# A minibinder against TsaE from Nevskia

The target was TsaE from Nevskia, the type 1 ATPase subunit of the tRNA (adenosine(37)-N6)-threonylcarbamoyltransferase complex. The site of interest lay where helices from the early part of its chain met a largely looped stretch near its C-terminus.

Target sequence: MSRLTIKLADDIATEALGARLAAETASQPGGVIYLQGTLGAGKTTLARGFLRSLGVSGSIRSPTYTLIEPYRIGDQDLLHVDLYRLKHPDELEGLGLDDYPPSRCWWLVEWPECGTGFLPLASLVVRLSADGEGRLAELETTAEWPLIAARWPEIVPNLR

Starting minibinder, 88 residues: SALSDANVTPEELARQRRKAAEIIALVKKKNSGLTGNDKRWIFRGADTMSAKVIRELIEELKKIKPGPRLRIVILGIKLALLYAERQQ

The two are predicted to dock like this:
Amino acid sequence: MSRLTIKLADDIATEALGARLAAETASQPGGVIYLQGTLGAGKTTLARGFLRSLGVSGSIRSPTYTLIEPYRIGDQDLLHVDLYRLKHPDELEGLGLDDYPPSRCWWLVEWPECGTGFLPLASLVVRLSADGEGRLAELETTAEWPLIAARWPEIVPNLR
Amino acid sequence: SALSDANVTPEELARQRRKAAEIIALVKKKNSGLTGNDKRWIFRGADTMSAKVIRELIEELKKIKPGPRLRIVILGIKLALLYAERQQ
């Protein structure tokens, strides 16, 4: 189990963390990232940094009403998922998610707790919470993520 | 993996500085036009560097015209610096 806890001073730092995590996906054709936190905690800001770093252009909004937004960049499939409005986890079975197996697609899942029992397992969990005027990001994984696998102090000082 | 400053040979240091120079040139050339692929290449390069070279890289990048895209790149490289400092 690898863990990194880091303070993020603002939205730019949050977006930069997303971009940095995207850089670590280069060695894997797919996987699943859970983004946890309350409304406004920075989940979508991090997701935007991740998706833009992988090559998604244009306006990036969380797919809160459509639940899923697929992207294809070159040969890479990406799936942005927001389960905030999901009423029951089994509704996931009707969304066509079998077309996006995590073995060859990167999933970025906001509000994964709303889909408990019906989502693929995460290779990375990111928990965002308020920390003064910034955020605290707790990253946890059992997979190889070089940034997270390093030996860190309990809390890494603010990324400014 | 990150390298301790104390364990870097002169040949490896020169390689790292050549990579840093390539990163600086790319950022100067493209600036706001940096793609996602460019950023991933930059971050992977920084991950192979000692803390000394990463600090040099950050100081050179700070001399370039500021903007949100450059700040994202610098902050991403700062994560590589924090990683490299833990390996010392």

Every structure and binding effect described here came from computer prediction, and none was measured. Each mutant was made from the best design up to that point, called the parent, and was compared with it. All mutations were in the binder.

## The binder's second and fourth helices

R71I replaced an arginine in helix 4 with a branched hydrocarbon side chain. The starting design could not be placed reliably on the target, so Arg71 had no assignable partners. Predicted affinity was lower. The mutant had no dependable placement either, leaving no contacts to explain the difference.

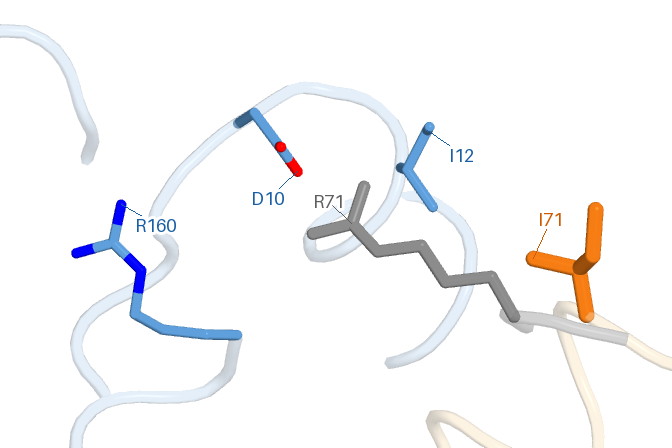
R71I is shown with target Asp10, Ile12 and Arg160, with the old side chain gray, the new one orange and target residues blue. Dashes in these pictures mark polar contacts in a single prediction; the description keeps to bonds found in a majority of the models.

L79E put a negative charge in place of Leu79, another helix 4 residue whose partners were undefined. The mutation was expected to reduce affinity. The binder's position stayed uncertain, so no structural reason could be given.

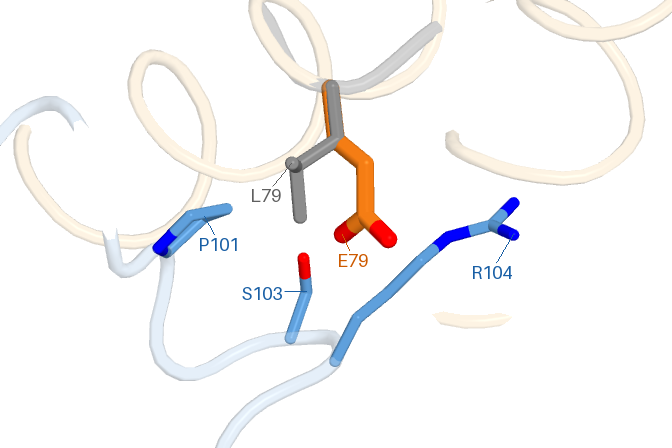
L79E appears with target Pro101, Ser103 and Arg104, with the parent overlaid on the mutant's pose.

K39N and R44F in helix 2 came with R86A in helix 4, replacing three positively charged residues without defined contacts. Predicted affinity was far higher, and this mutant became the parent. The binder now had a definite position: Phe44 rested against target Glu24, Ala86 met target Pro153, and Asn39 grazed target Ser53. Trading long, flexible, charged side chains for an aromatic ring and smaller groups may have allowed a closer fit, although this comparison could not divide the credit.

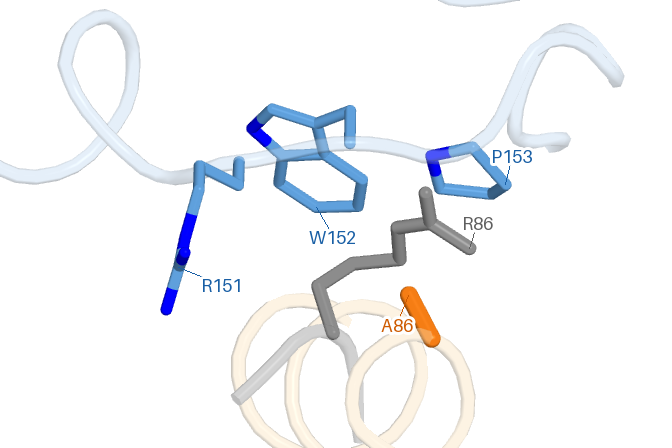
R86A is shown beside target Arg151, Trp152 and Pro153.

N37E added an acidic group to helix 2, where Asn37 had no persistent contact with the target. Predicted affinity was essentially unchanged, and the parent was kept. Glu37 found no steady partner either, which probably explained why the charge mattered so little.

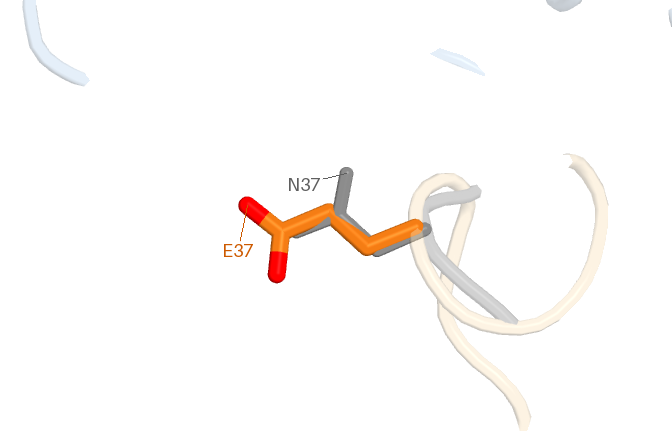
N37E is shown with no target residue near enough to draw.

## The contact face of helix 4

L82S exchanged Leu82, which lay against target Trp152, for a small polar residue. The mutant had lower predicted affinity. Ser82 touched target Trp152 and Pro157, and binder Leu79 gained a contact with target Ile6. A longer list of neighbors need not mean a better interface: serine probably covered the tryptophan ring less well than leucine had.

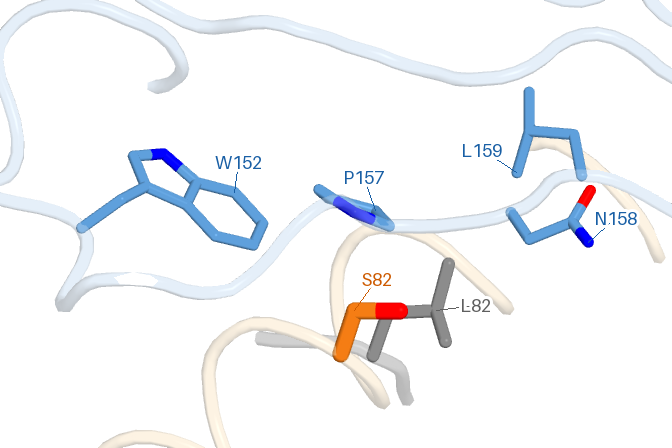
L82S is shown among target Trp152, Pro157, Asn158 and Leu159.

Nearer the start of the helix, I72T altered a residue that sat against target Glu15 and Ala16. This was expected to reduce affinity. Thr72 kept only the contact with Ala16. Threonine branches as isoleucine does, but it is shorter and more polar, so it likely buried less of the target helix.

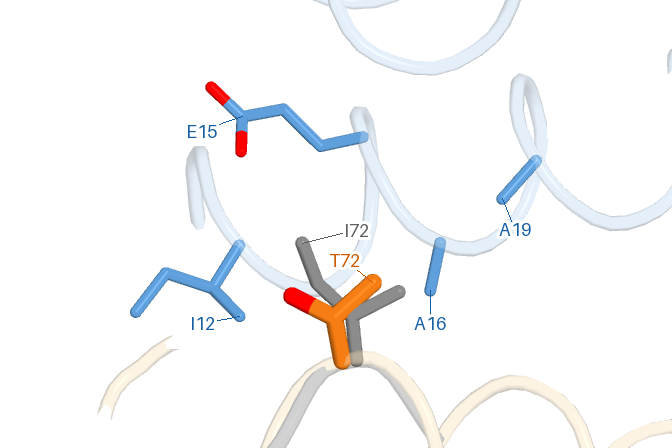
I72T is shown with target Ile12, Glu15, Ala16 and Ala19.

R71I was then tried in the current parent, where Arg71 formed a salt bridge with target Asp10 and leaned on target Ile12. Predicted affinity was higher, and the mutation was carried forward. Ile71 lost the salt bridge and only brushed Ile12, so the contacts did not explain the gain. The same mutation had gone the other way in the starting design, showing that its effect depended on the surrounding sequence.

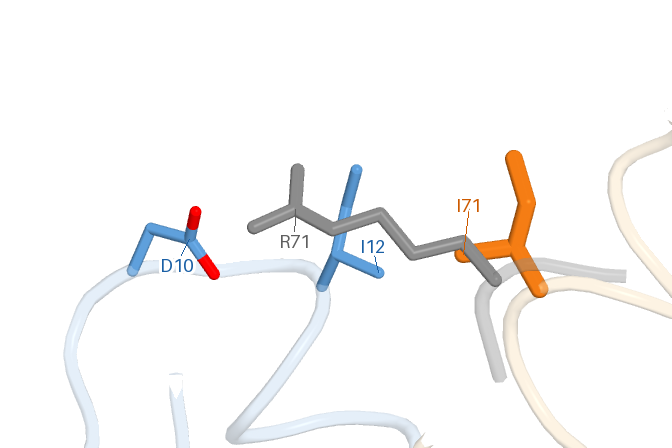
R71I is shown next to target Asp10 and Ile12.

R18K, L75K and K78E were made together. Arg18, in helix 1, had no steady partner, whereas Leu75 nestled among target Ile12, Ala16 and Leu159, and Lys78 hydrogen-bonded to the backbone of target Arg160. The combination was expected to reduce affinity greatly, and the binder could no longer be placed reliably. Lys75 would bring charge into a nonpolar patch, and Glu78 could not donate lysine's hydrogen bond. Either might have contributed.

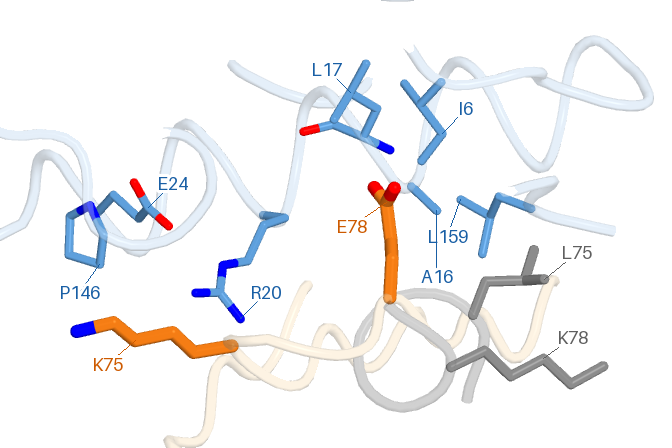
L75K and K78E are overlaid on the parent's pose, with target residues including Ala16, Leu17, Arg20 and Leu159.

Y83M replaced Tyr83, which lay along target Ala150, Arg151 and Trp152, with a flexible nonpolar chain. Predicted affinity was far lower, and no dependable binding geometry remained. In this parent, the broad, rigid ring may have helped seat the end of helix 4 against the target loop.

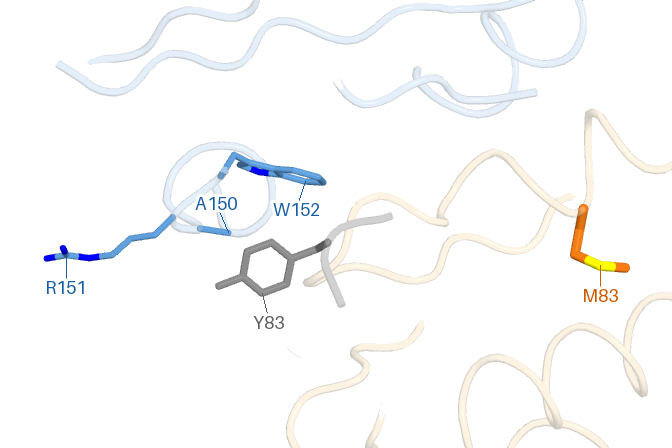
Y83M is superimposed on the parent's pose beside target Ala150, Arg151 and Trp152.

## Helix 2 and the adjoining leucines

N39L, R40Q and L82A involved both contacting helices. Asn39 had hydrogen-bonded to target Ser53, Arg40 had lain across target Ala23 and Ala26, and Leu82 in this parent had touched target Trp152, Pro157, Asn158 and Leu159. The result was a much lower predicted affinity. Leu39 met Ser53 without a hydrogen bond, Gln40 kept only Ala23, and Ala82 kept only Trp152. Binder Phe44 and Ile72 also lost touch with target Arg20 and Glu15, respectively. Several losses probably added up across the interface.

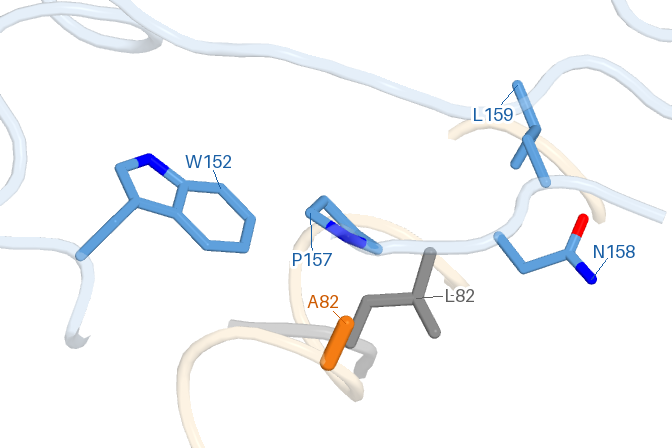
L82A is shown with target Trp152, Pro157, Asn158 and Leu159.

Another mutant combined D47T, R69K and L79R. Asp47 in helix 2 had formed a salt bridge with target Arg20, Arg69 had skimmed target Arg52, and Leu79 had pressed against target Arg20 and Leu159. These mutations were expected to reduce affinity sharply, and the binder's position became uncertain. Removing the acidic partner of Arg20 while placing another positive charge beside it was a plausible cause, though neither change was tested alone.

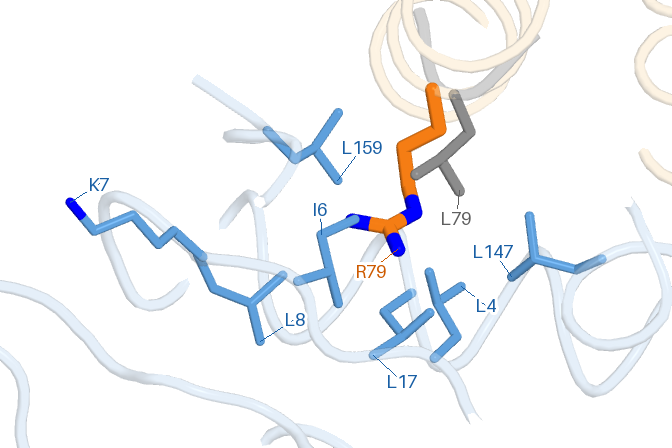
L79R is overlaid on the parent's pose, with target residues including Ile6, Leu17, Leu147 and Leu159.

F44R restored the starting arginine at a position where Phe44 contacted target Arg20 and Glu24. Predicted affinity was far lower. Arg44 made only a glancing contact with target Ser27. This single reversal showed that Phe44 mattered in its own right. Its ring likely covered the hydrocarbon stems of the charged target side chains, a role poorly suited to a strongly hydrated arginine.

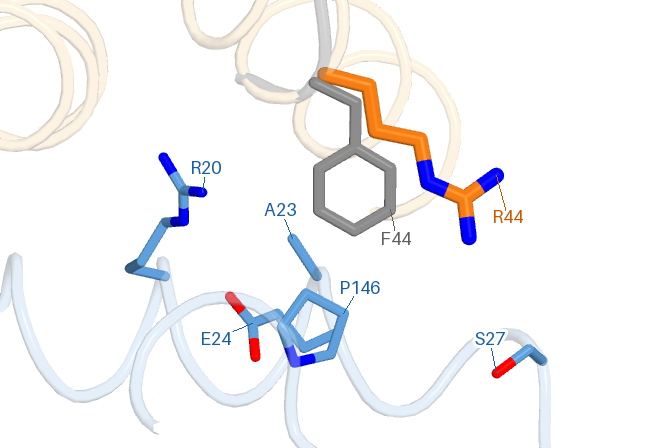
F44R is shown with target Arg20, Ala23, Glu24, Ser27 and Pro146.

## The rim and center of the interface

N37E, I71R and Y83M were introduced together. Asn37 had no lasting contact, Ile71 lightly touched target Ile12, and Tyr83 rested on target Ala150, Arg151 and Trp152. The set was expected to enhance affinity, and this mutant became the parent. Glu37 remained without a partner, Arg71 settled against Ile12, and Met83 reached target Leu147 while keeping Ala150 and Trp152.

Other contacts rearranged as well. Binder Phe43 moved from target Ala23 to Ala19, and binder Phe44 from target Arg20 to Ala23. Binder Leu75 gained target Ala13, while binder Leu82 lost target Pro157. None of the earlier single mutants foretold this outcome, and Y83M alone had been very unfavorable in the same parent. A small repacking may have let methionine fit, but no one mutation could be credited.

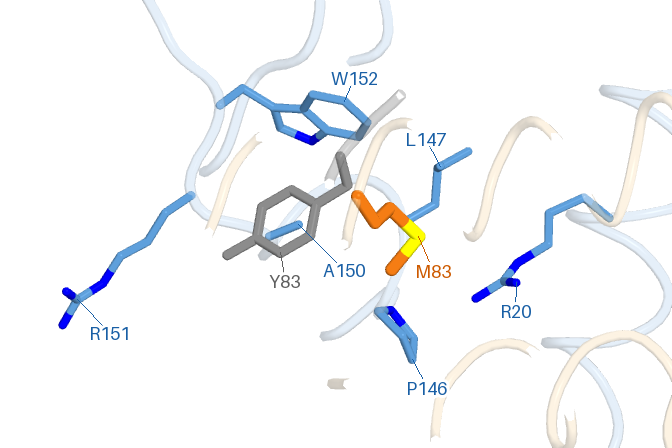
Y83M is shown among target Arg20, Pro146, Leu147, Ala150, Arg151 and Trp152.

N39Y, I42L and L79Y introduced two large rings along with a conservative swap. Asn39 had hydrogen-bonded to target Ser53, Ile42 had no regular target contact, and Leu79 had touched target Arg20 and Leu159. The mutant's predicted affinity was much lower, and it lacked a reliable placement. The tyrosines may have been too bulky for positions that had held smaller side chains.

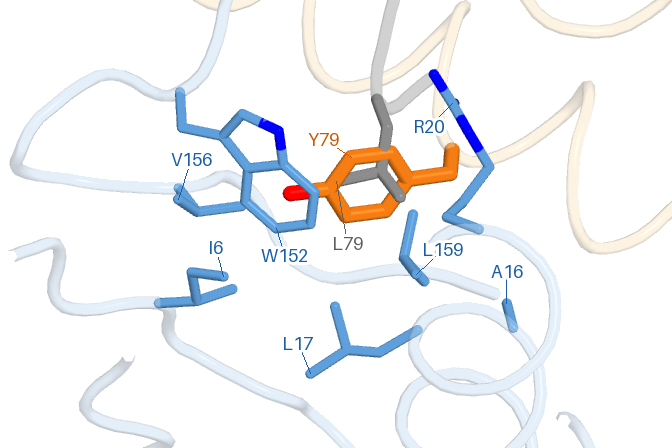
L79Y is shown with target residues including Ile6, Leu17, Arg20, Trp152 and Leu159.

F44W, L75A and L82E changed three hydrophobic residues. Phe44 had covered target Ala23 and Glu24; Leu75 had sat among target Ile12, Ala13, Ala16, Leu159 and Arg160; and Leu82 had met target Trp152 and Leu159. A large reduction in affinity was expected, and the binder shifted on the target. Trp44 now lay against target Arg151, Ala75 kept only Ile12, and Glu82 grazed target Ile6 and Lys7.

New contacts appeared, including a salt bridge from binder Asp47 to target Arg151, but binder Lys78, Leu79 and Met83 lost target Arg160, Leu159 and Leu147, respectively. Shrinking one leucine and replacing another with a charge may have loosened helix 4, and the larger ring at position 44 could also have contributed.

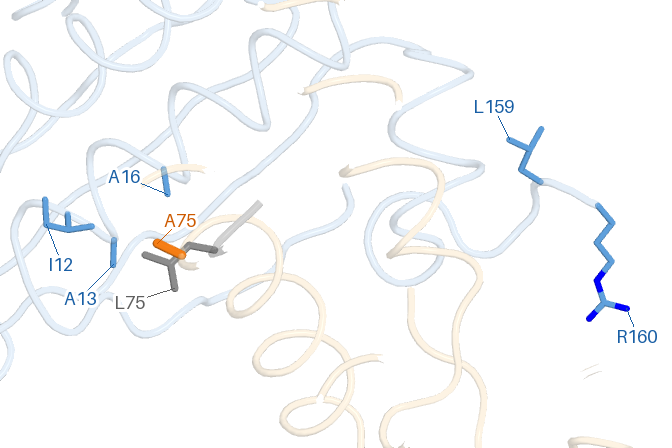
L75A is shown with target Ile12, Ala13, Ala16, Leu159 and Arg160.

F44R was also combined with L79F and M83Q. In the parent, Phe44 touched target Ala23 and Glu24, Leu79 touched target Arg20 and Leu159, and Met83 touched target Leu147, Ala150 and Trp152. Predicted affinity was far lower. Phe79 added target Ile6, Leu17 and Leu147 to its neighbors, and Gln83 hydrogen-bonded to target Arg20 and the backbone of target Pro146. However, Arg44 scarcely reached target Ala26, and binder Gly36 and Asn39 lost their hydrogen bonds to target Ser53. The disturbance along helix 2 probably outweighed any gains on helix 4, consistent with the effect of F44R alone.

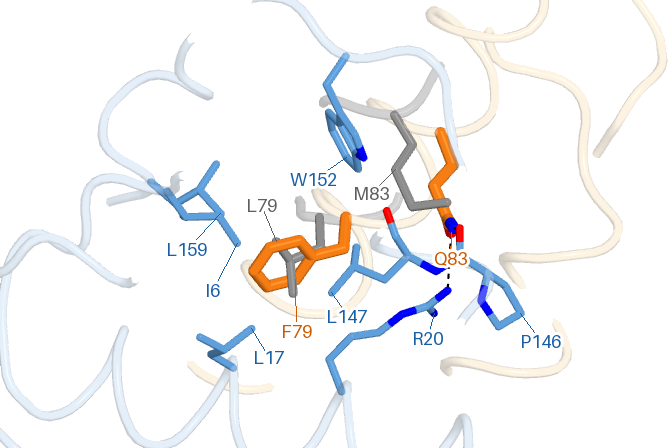
L79F and M83Q are shown with target Ile6, Leu17, Arg20, Pro146, Leu147, Trp152 and Leu159.

K78D, M83W and Q87Y all lay in helix 4. Lys78 had bonded to the backbone of target Arg160, Met83 had fitted against target Leu147, Ala150 and Trp152, and Gln87 had brushed target Ala150 and Arg151. Together the mutations were expected to reduce affinity greatly, and no trustworthy binding position emerged. Loss of the lysine's hydrogen bond and crowding by the new rings were both possible causes.

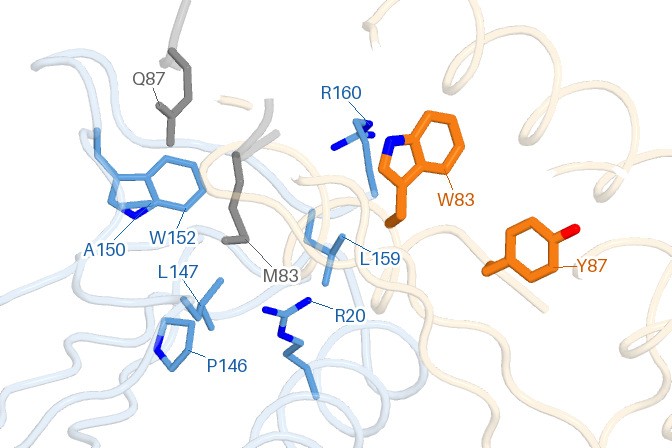
M83W and Q87Y are overlaid on the parent's pose, with target residues including Pro146, Leu147, Ala150 and Trp152.

G36K, F44W and Q87I were made in one mutant. Gly36 in helix 2 had shared a backbone-to-backbone hydrogen bond with target Ser53, Phe44 had rested on target Ala23 and Glu24, and Gln87 had just reached target Ala150 and Arg151. Predicted affinity was much lower, and the binder's placement became unreliable. A side chain at position 36 may have obstructed the close approach of the backbones, or tryptophan may have overfilled position 44.

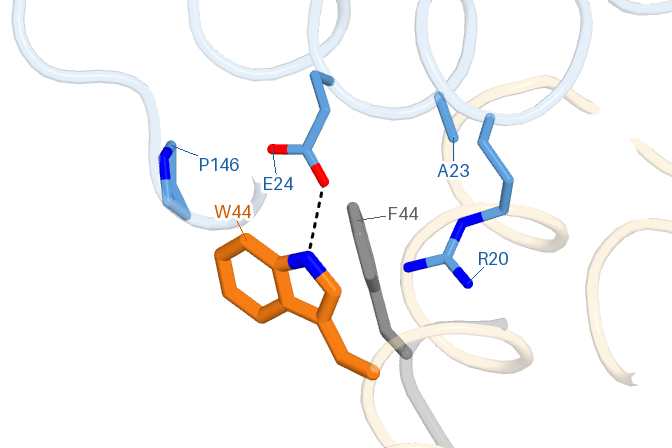
F44W is shown beside target Arg20, Ala23, Glu24 and Pro146.

## The interface as a whole

The best design was the mutant produced by N37E, I71R and Y83M, and its predicted affinity was far higher than that of the starting design. It differed from the start by N37E, K39N, R44F, Y83M and R86A, with position 71 back at arginine.

Best sequence: SALSDANVTPEELARQRRKAAEIIALVKKKNSGLTGEDNRWIFFGADTMSAKVIRELIEELKKIKPGPRLRIVILGIKLALLMAEAQQ

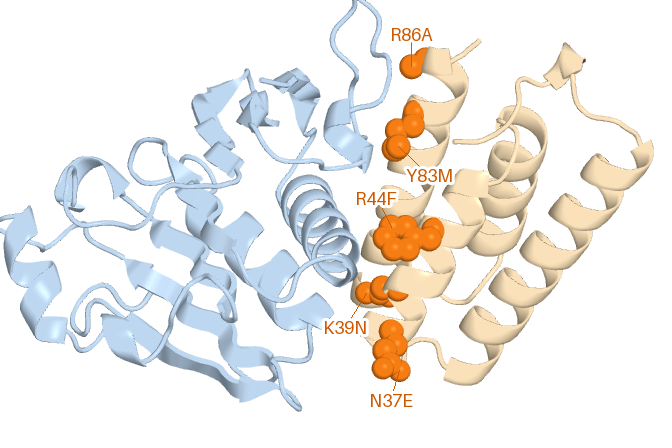
The whole final complex is shown with the target pale blue, the binder pale orange and the side chains that differ from the start as orange spheres.

On binder helix 4, the predictions favored a stripe of medium-sized nonpolar side chains. Ile72, Leu75, Leu79 and Leu82 spanned the target surface from Ile12 and Ala16 to Trp152 and Leu159, with single mutants supporting Ile72 and Leu82 most directly. Binder Lys78 supplied a hydrogen bond to the target backbone, and the small Ala86 sat against target Trp152. The preferred residues at binder positions 71 and 83 depended on context, with Met83 favored only alongside Glu37 and Arg71.

On binder helix 2, the clearest preference was for phenylalanine at position 44, against target Ala23 and Glu24, with binder Arg40 and Phe43 covering the same target helix. The favored design also paired an acidic Asp47 with target Arg20 and used the compact Gly36 and Asn39 to hydrogen-bond to target Ser53, although these positions were changed only in combinations.

The predictions disfavored arginine at binder position 44 and smaller polar residues in the nonpolar stripe. They also disfavored combinations that put charge into that stripe, an acid at position 78, or bulkier side chains at positions 36, 39, 44, 79 or 83.